# A minibinder against a helical face of ribonuclease VapC

This site on ribonuclease VapC from Methanomicrobia posed a problem of mixed chemistry. Aliphatic side chains and a tryptophan lay among a glutamine and acidic residues, so a binder had to cover nonpolar surface while leaving the polar groups with water or a new partner.

Target sequence: MKKYDIFLDASALVAYFNIEDEFHKVATEIIDTEQINLNLYTCDVTVLELQYVLWKKTDLPTAIDKTLGLVEAKDVTVLVSDIDDILSELEIFKLHPMPSFDALICSIMSRQGIELLVSFDREHFDAVNGIVRVESLKELKVKIGKK

Starting minibinder, 94 residues: GDDDDDKKLERVKKKREELAEEFNDEDGGGDFNFYFDLYVRLLFLIIKLLAEAKDKSPEIQEKFYKEKEKLRALAKQVAVKMAAIQREEEEAEQ

Backbone model:
């Protein structure tokens, strides 16, 4: 079965780890799917954002536990950002003004050759060339079948 | 090579020992931000160490994972202290 690289932003991870999130069921269906062989990615700054948002939506012990678990998970690759990612982010921001962390994610994805993104942020990523945002397993299946 | 990996591990070990010293020097006296800073620094050491280990031989990975477990243990101690201080500060503000 072909492996597909997919990036998880903070919205996807918050939904996955917070049972009260309105997208929890959908995030779980995508991230835990056995129907598609996925290589799961995120990055260092997304981990910090996840920790902050989980803290505010639940509590600090939960945010720490889930964040450490994510970082140590063998089936998730946490990419390390560098200065070249920041420089590339500035070019994306110039063409498509968006929150800096969102643009940084796009630059990291581009460096890694990852086109697929799980994100429930409908406002920013859809304008970026080279990024295919999905918010459901059905949508993911459609996008990988169009190759 | 192996010598470069041992040097990386020694640098991480030194940083962990320095952070442990900082943690113990503030024995019950630091505020939330002090422990939050220690925790974030430990978290990033874990992230970087695991990223470095990804493409290494199993023998080298085992050395990295042993150091990661020590970082995790310290991070958990800092996290417990940080959470306790948060509760105390919230109660004092009421």
């Amino acid at each position: 079965m072909k492996k597909y690289d997919i990036f998880l932003d903070a919205s996807a991870l918050v939904a996955y780890f917070n049972i009260e999130d309105e997208f929890h069921k959908v995030a779980t269906e995508i991230i835990d799917t056995e129907q598609i062989n996925l290589n799961l990615y995120t990055c260092d700054v997304t981990v910090l954002e996840l920790q902050y948002v989980l803290w505010k939506k639940t509590d600090l012990p939960t945010a720490i536990d889930k964040t450490l678990g994510l970082v140590e998970a063998k089936d998730v690759t946490v990419l390390v950002s560098d200065i070249d990612d920041i420089l590339s982010e500035l070019e994306i921001f110039k063409l498509h003004p968006m929150p800096s962390f969102d643009a940084l994610i796009c630059s990291i994805m581009s460096r890694q050759g990852i086109e697929l993104l799980v994100s429930f942020d409908r406002e920013h990523f859809d304008a970026v060339n080279g990024i295919v945002r999905v918010e459901s397993l059905k949508e993911l299946k459609v996008k990988i079948g169009k190759k | 090579g192996d010598d470069d990996d041992d040097k990386k591990l020694e640098r991480v070990k030194k940083k962990r020992e320095e952070l442990a010293e900082e943690f113990n020097d503030e024995d019950g006296g630091g505020d939330f931000n002090f422990y939050f800073d220690l925790y974030v620094r430990l978290l990033f050491l874990i992230i970087k160490l695991l990223a470095e280990a990804k493409d290494k031989s199993p023998e080298i990975q085992e050395k990295f994972y042993k150091e990661k477990e020590k970082l995790r243990a310290l991070a958990k101690q800092v996290a417990v202290k940080m959470a306790a201080i948060q509760r105390e500060e919230e109660e004092a503000e009421q």

All structures and binding outcomes here were computed, and none was measured. Each mutant was made from, and compared with, the best design up to that point, called the current lead.

## The middle of helix 2 and its surroundings

With Tyr39Asp + Leu50Met + Arg72Gln + Ala83Leu, the binder was predicted to bind far less strongly than the starting design. No reliable complex emerged, so only the old contacts could be read. Binder Tyr39 had hydrogen-bonded to target Gln51 and lain against target Ile64 and Leu68. Binder Leu50 had met target Val71 and Glu72, binder Arg72 had formed a salt bridge with that glutamate, and binder Ala83 had grazed target Leu60 and Pro61. A carboxylate among hydrocarbons and a lost charge pair were both plausible costs, but no single mutation could be blamed.

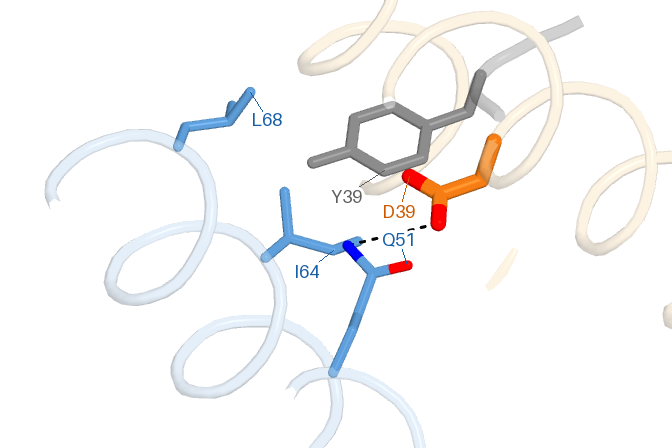
Tyr39Asp, with the old side chain in gray, the new one in orange, and target Gln51, Ile64 and Leu68 in blue. In every panel, a dashed line is a polar contact in that particular model; some don't hold up in repeat predictions, and the text doesn't count them.

In the presence of Leu43Ala, predicted binding was greatly diminished, and the starting design remained the current lead. Binder Leu43 had only brushed target Val47, Leu48, Gln51, Thr67, Leu68 and Val71, yet with alanine the binder could not be placed with confidence. The leucine probably filled the space between these residues in a way that a methyl group could not.

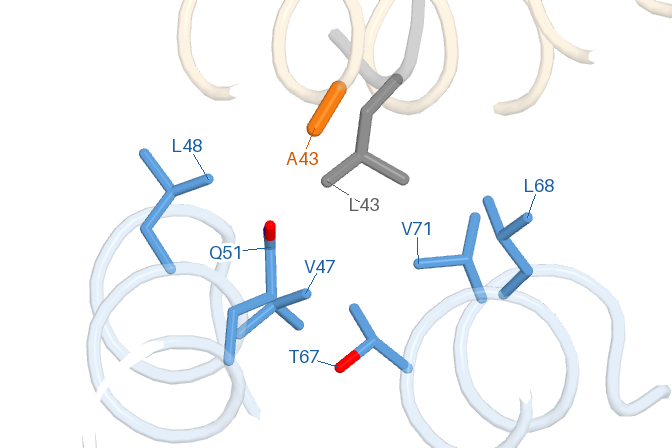
Leu43Ala among target Val47, Leu48, Gln51, Thr67, Leu68 and Val71.

The thing to know about Phe44Leu was that it strengthened the modelled interaction, making this mutant the current lead. Both side chains rested on target Leu48, so the contacts did not explain the gain. Perhaps leucine fitted against its neighbor more easily than the broad, rigid ring had.

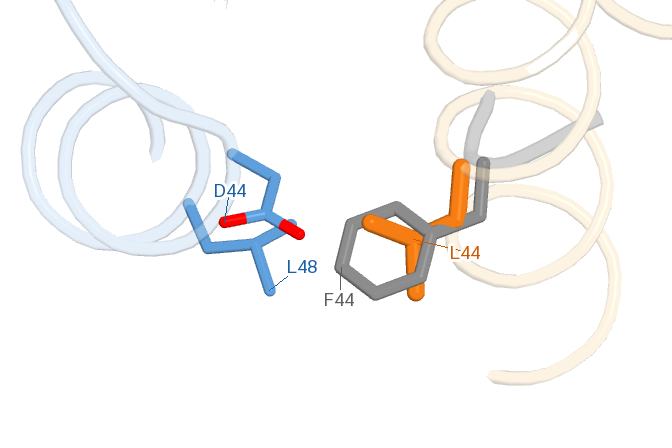
Phe44Leu beside target Asp44 and Leu48.

Once Leu43Asn was made, the predicted interaction was severely undermined, and the mutation was dropped. The leucine had lightly touched target Val47, Leu48, Gln51, Leu68 and Val71, whereas the mutant gave no trustworthy arrangement. Since asparagine came closer to leucine in size than alanine did, the two results suggested that this position needed nonpolar character as well as bulk.

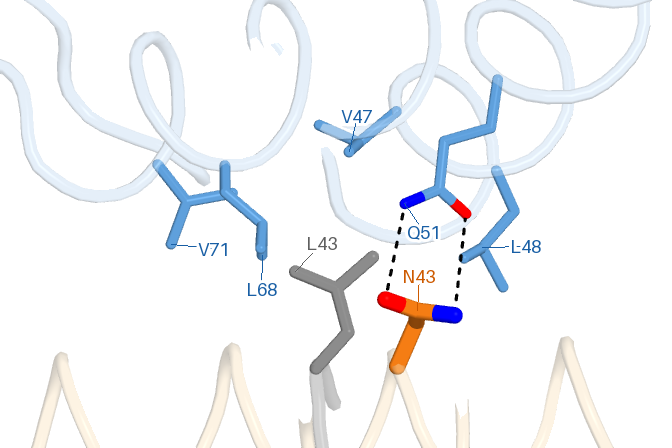
Leu43Asn among target Val47, Leu48, Gln51, Leu68 and Val71.

When the binder carried Val40Asn, it was predicted to bind more strongly, and this became the current lead. Valine had skimmed target Leu48 and Gln51, while asparagine hydrogen-bonded to the glutamine. Elsewhere, binder Phe36 gained contact with target Trp55, and binder Tyr39, Lys68 and Gln86 lost their packing against target Gln51, Glu72 and Trp55, respectively. An amide probably suited position 40 because it found a polar partner there.

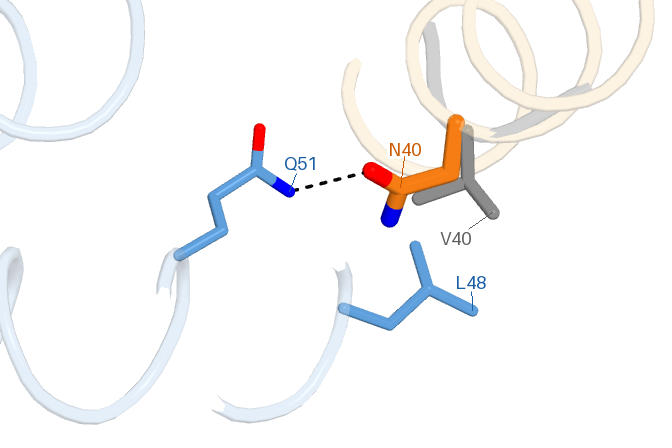
Val40Asn beside target Leu48 and Gln51.

## Helix 3 and the loop before it

In the presence of Leu49Val + Lys54Arg + Ala83Ile + Gln86Glu, computed binding was enhanced, and all four mutations passed into the current lead. Binder Ala83 had by then made no lasting contact, but isoleucine reached target Leu60, Pro61 and Ile64. Binder Glu86 kept the glutamine's contact with target Leu60 and added packing and a hydrogen bond to target Trp55, presumably through the indole NH.

In the loop, binder Arg54 still lay against target Thr77 but lacked the lysine's hydrogen bond, and binder position 49 stayed clear of the target. The new helix 3 contacts offered the likeliest explanation, although none of the mutations was tested alone.

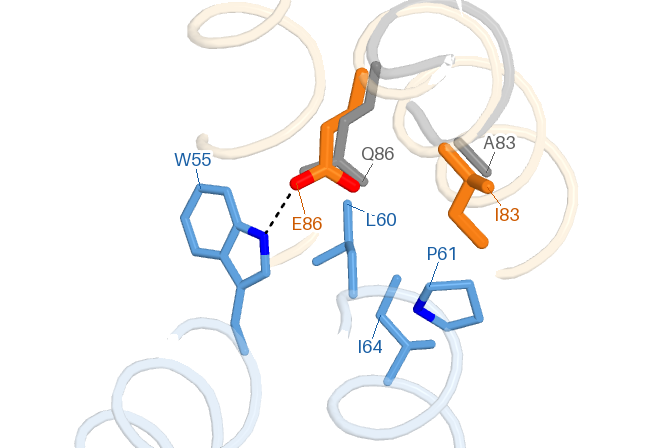
Gln86Glu and Ala83Ile with target Trp55, Leu60, Pro61 and Ile64.

The main point about Phe32Ile + Leu44Ile + Arg54Phe + Arg72Lys was that it weakened the predicted interaction, so it was not kept. Binder Ile32 held on to target Trp55 but lost target Leu60, and binder Phe54 gave up target Thr77. Binder Ile44 still met target Leu48, and binder Lys72 preserved the arginine's contacts, including the salt bridge to target Glu72. Elsewhere, binder Ile83 lost target Ile64, while binder Tyr39 regained packing against target Gln51. Thinner contact at both ends of the interface may have been responsible.

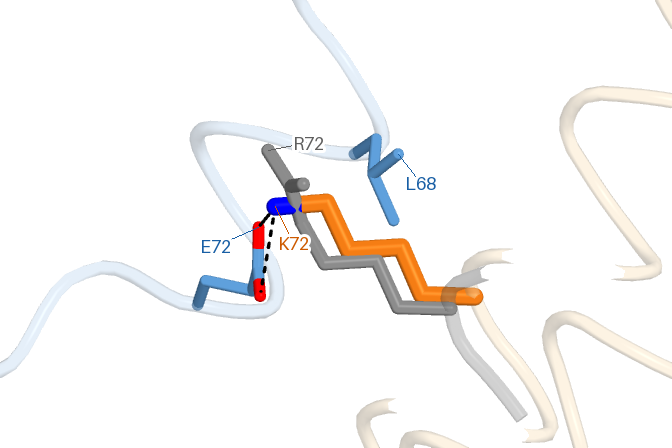
Arg72Lys beside target Leu68 and Glu72.

Once Val12Ile + Ala75Leu + Ile85Val + Glu90Gln was introduced, the modelled interaction stayed about as it was in the current lead, which was retained. Binder positions 12, 85 and 90 had no persistent contact before or after, and binder Leu75 only just reached target Leu68. Binder Tyr39 gained a hydrogen bond and packing with target Gln51, while binder Leu43 slipped from target Val71, with no evident net effect.

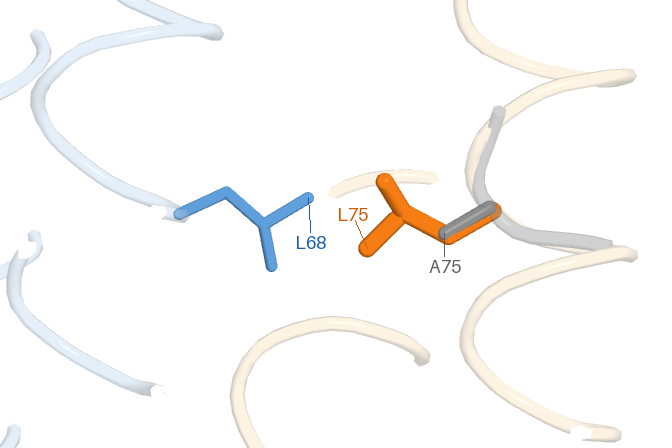
Ala75Leu near target Leu68.

## Around the target's tryptophan

With Phe36Tyr, the binder was expected to bind about as strongly, and the current lead stood. Either ring lay against target Trp55. The added hydroxyl found no hydrogen-bond partner on the target, which suggested that the shared aromatic ring provided whatever this position contributed.

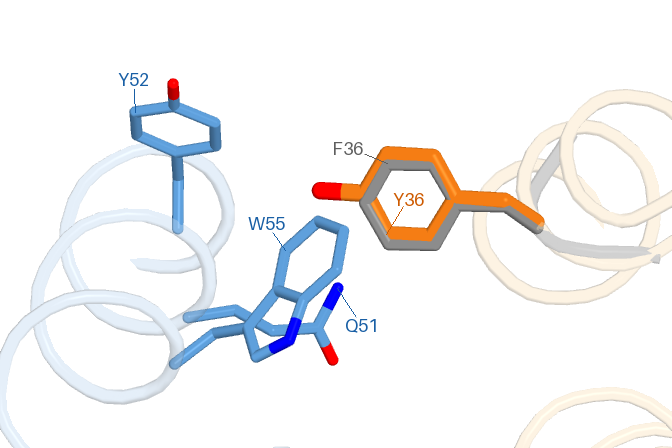
Phe36Tyr with target Gln51, Tyr52 and Trp55.

In the presence of Phe32Met, predicted binding appeared essentially unaffected, and phenylalanine was retained. Methionine kept the contact with target Trp55 but not with target Leu60. Binder Met82 and Ile83 also lost target Ile64, while binder Tyr39 settled against target Gln51. Similar losses had accompanied the mutant containing Phe32Ile, so they were probably not enough to explain that earlier decline.

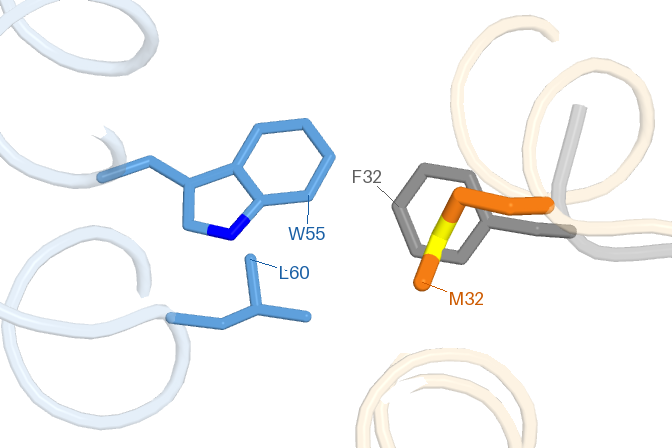
Phe32Met beside target Trp55 and Leu60.

## The outer surface and the rim

The thing to note about Asp3Ala + Glu22Ala + Glu88Gln + Glu93Ala was that it left the computed interaction much as it was, and it was not carried forward. These positions on binder helices 1 and 3 made no sustained contact with the target in either form. Removing negative charge outside the interface seemed to matter little.

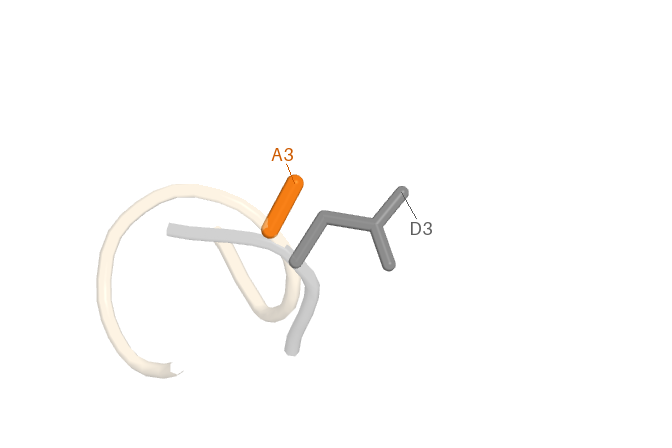
Asp3Ala, with no target residue near enough to be drawn.

Once Lys76Val was made, the predicted interaction was roughly preserved, and the current lead stayed. Binder Lys76 had leaned on target Leu68, probably through its methylene groups, and the shorter valine scarcely reached it. That contact appeared to be dispensable.

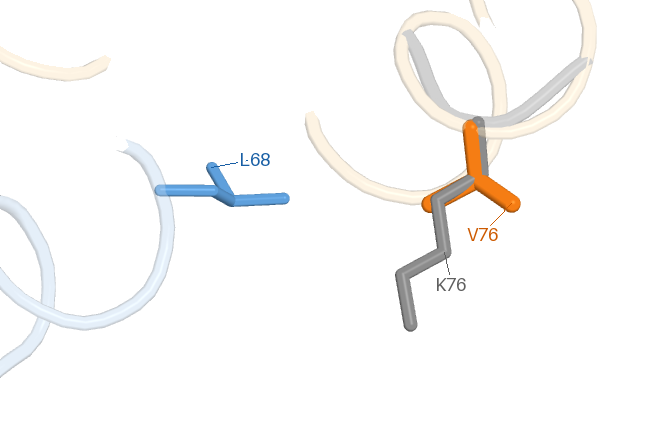
Lys76Val beside target Leu68.

## The end of helix 2, near the target's strand

When the binder carried Ile47Ala + Lys48Tyr + Arg54Tyr + Lys68Tyr, it was predicted to bind far less strongly, and the mutant was set aside. Binder Ile47 had nestled among target Asp44, Val47, Val71 and Val78, of which alanine kept only Val71. Binder Tyr54 lost target Thr77, and binder Tyr68 replaced the salt bridge to target Glu72 with a hydrogen bond and packing. Binder Met82 also lost target Leu60.

Against this, binder Tyr48 lay on target Val80 and Ile86, where lysine had merely grazed the valine. Binder Leu44 and Leu50 picked up target Asp44 and Glu72, respectively, and binder Glu69 no longer sat near the like charge of target Glu72. These gains apparently could not offset the losses, among which the vacated space at position 47 was a plausible but unproven cause.

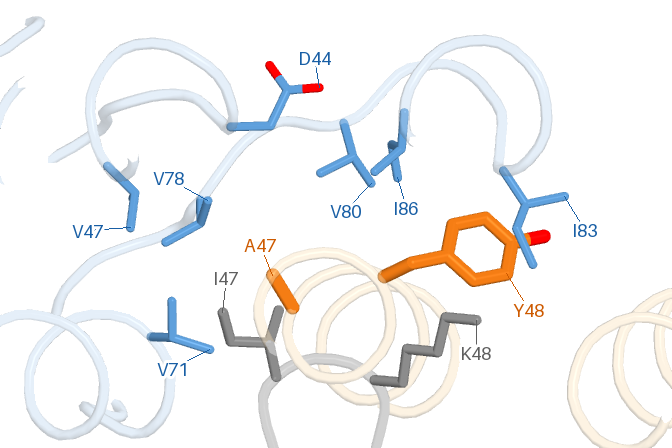
Ile47Ala and Lys48Tyr with target residues including Asp44, Val47, Val71, Val78, Val80 and Ile86.

In the presence of Ile47Val, modelled binding appeared about the same, and isoleucine stayed in the current lead. The valine kept target Val71 and Val78 but lost target Asp44 and Val47, and binder Leu43 took up contact with the latter. A slightly smaller branched side chain thus seemed sufficient, perhaps helped by its neighbor.

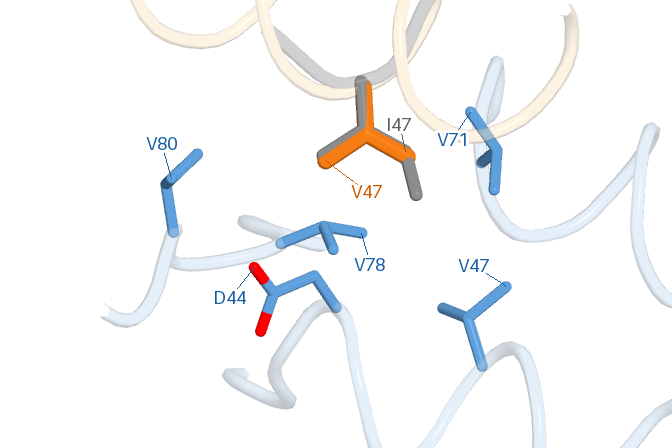
Ile47Val among target Asp44, Val47, Val71, Val78 and Val80.

The thing to know about Phe36Leu + Ile47Arg + Arg54Ala + Ile83Leu was that it greatly weakened the predicted interaction, and it was discarded. No dependable complex remained to inspect. Beforehand, binder Phe36 had met target Trp55, binder Arg54 had met target Thr77, and binder Ile83 had covered target Leu60, Pro61 and Ile64. Putting a long, charged arginine among the target valines around binder position 47 looked the most disruptive change, though the other mutations could have contributed.

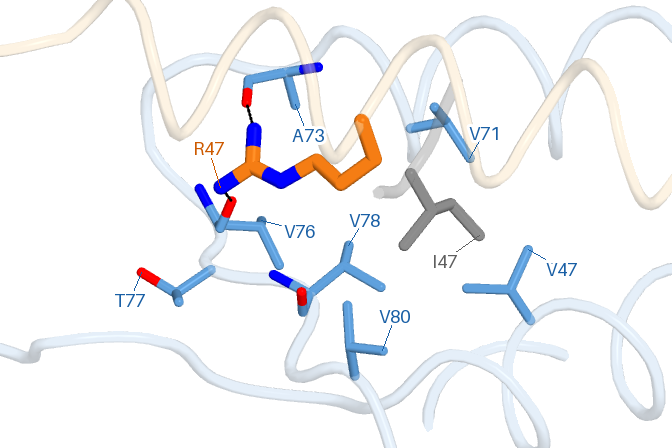
Ile47Arg with target residues including Val47, Val71, Val76, Val78 and Val80.

Once Lys48Arg was made, the computed interaction was about the same as in the current lead, and lysine was kept. It had glanced off target Val80, and arginine added only a similarly faint contact with target Ser81. This fitted a peripheral position where either positive side chain would serve.

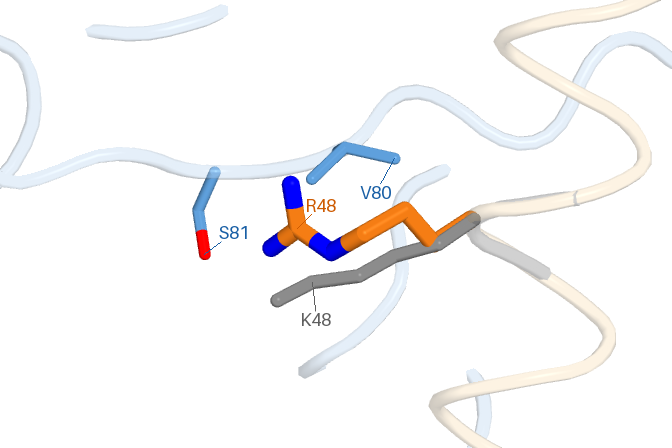
Lys48Arg near target Val80 and Ser81.

## The whole interface

The best design overall carried Val40Asn + Phe44Leu + Leu49Val + Lys54Arg + Ala83Ile + Gln86Glu. It was predicted to bind far better than the starting design, with a confidently modelled interface.

Final sequence: GDDDDDKKLERVKKKREELAEEFNDEDGGGDFNFYFDLYNRLLLLIIKVLAEARDKSPEIQEKFYKEKEKLRALAKQVAVKMIAIEREEEEAEQ

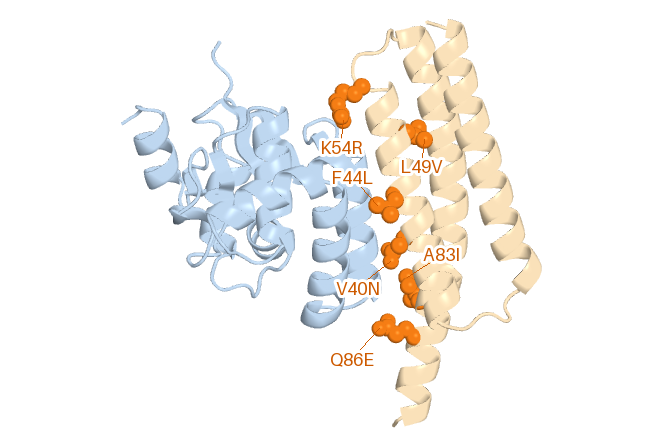
The final complex, with the target in pale blue, the binder in pale orange and the side chains that differ from the start as orange spheres.

The predictions favored an aliphatic center on binder helix 2: leucine at 43, leucine over phenylalanine at 44, and isoleucine or valine at 47, together facing target Leu48, Val71 and Val78. Beside it they favored binder Asn40 as a partner for target Gln51. Target Trp55 was covered about equally well by phenylalanine or methionine at binder position 32, and by phenylalanine or tyrosine at 36.

On helix 3, the favored design placed binder Ile83 over target Leu60, Pro61 and Ile64, and binder Glu86 against target Trp55, although these were supported only as part of a group. It also retained binder Tyr39 against target Ile64, and positive side chains at binder positions 68 and 72 beside target Glu72.

The clearest thing to avoid was a small or polar residue at binder position 43. Aspartate at 39, alanine or arginine at 47, and uncharged residues at 54 appeared only in combinations predicted to bind worse, so they were suspect without being individually tested. Mutants confined to the rim and outer surface brought no predicted gain.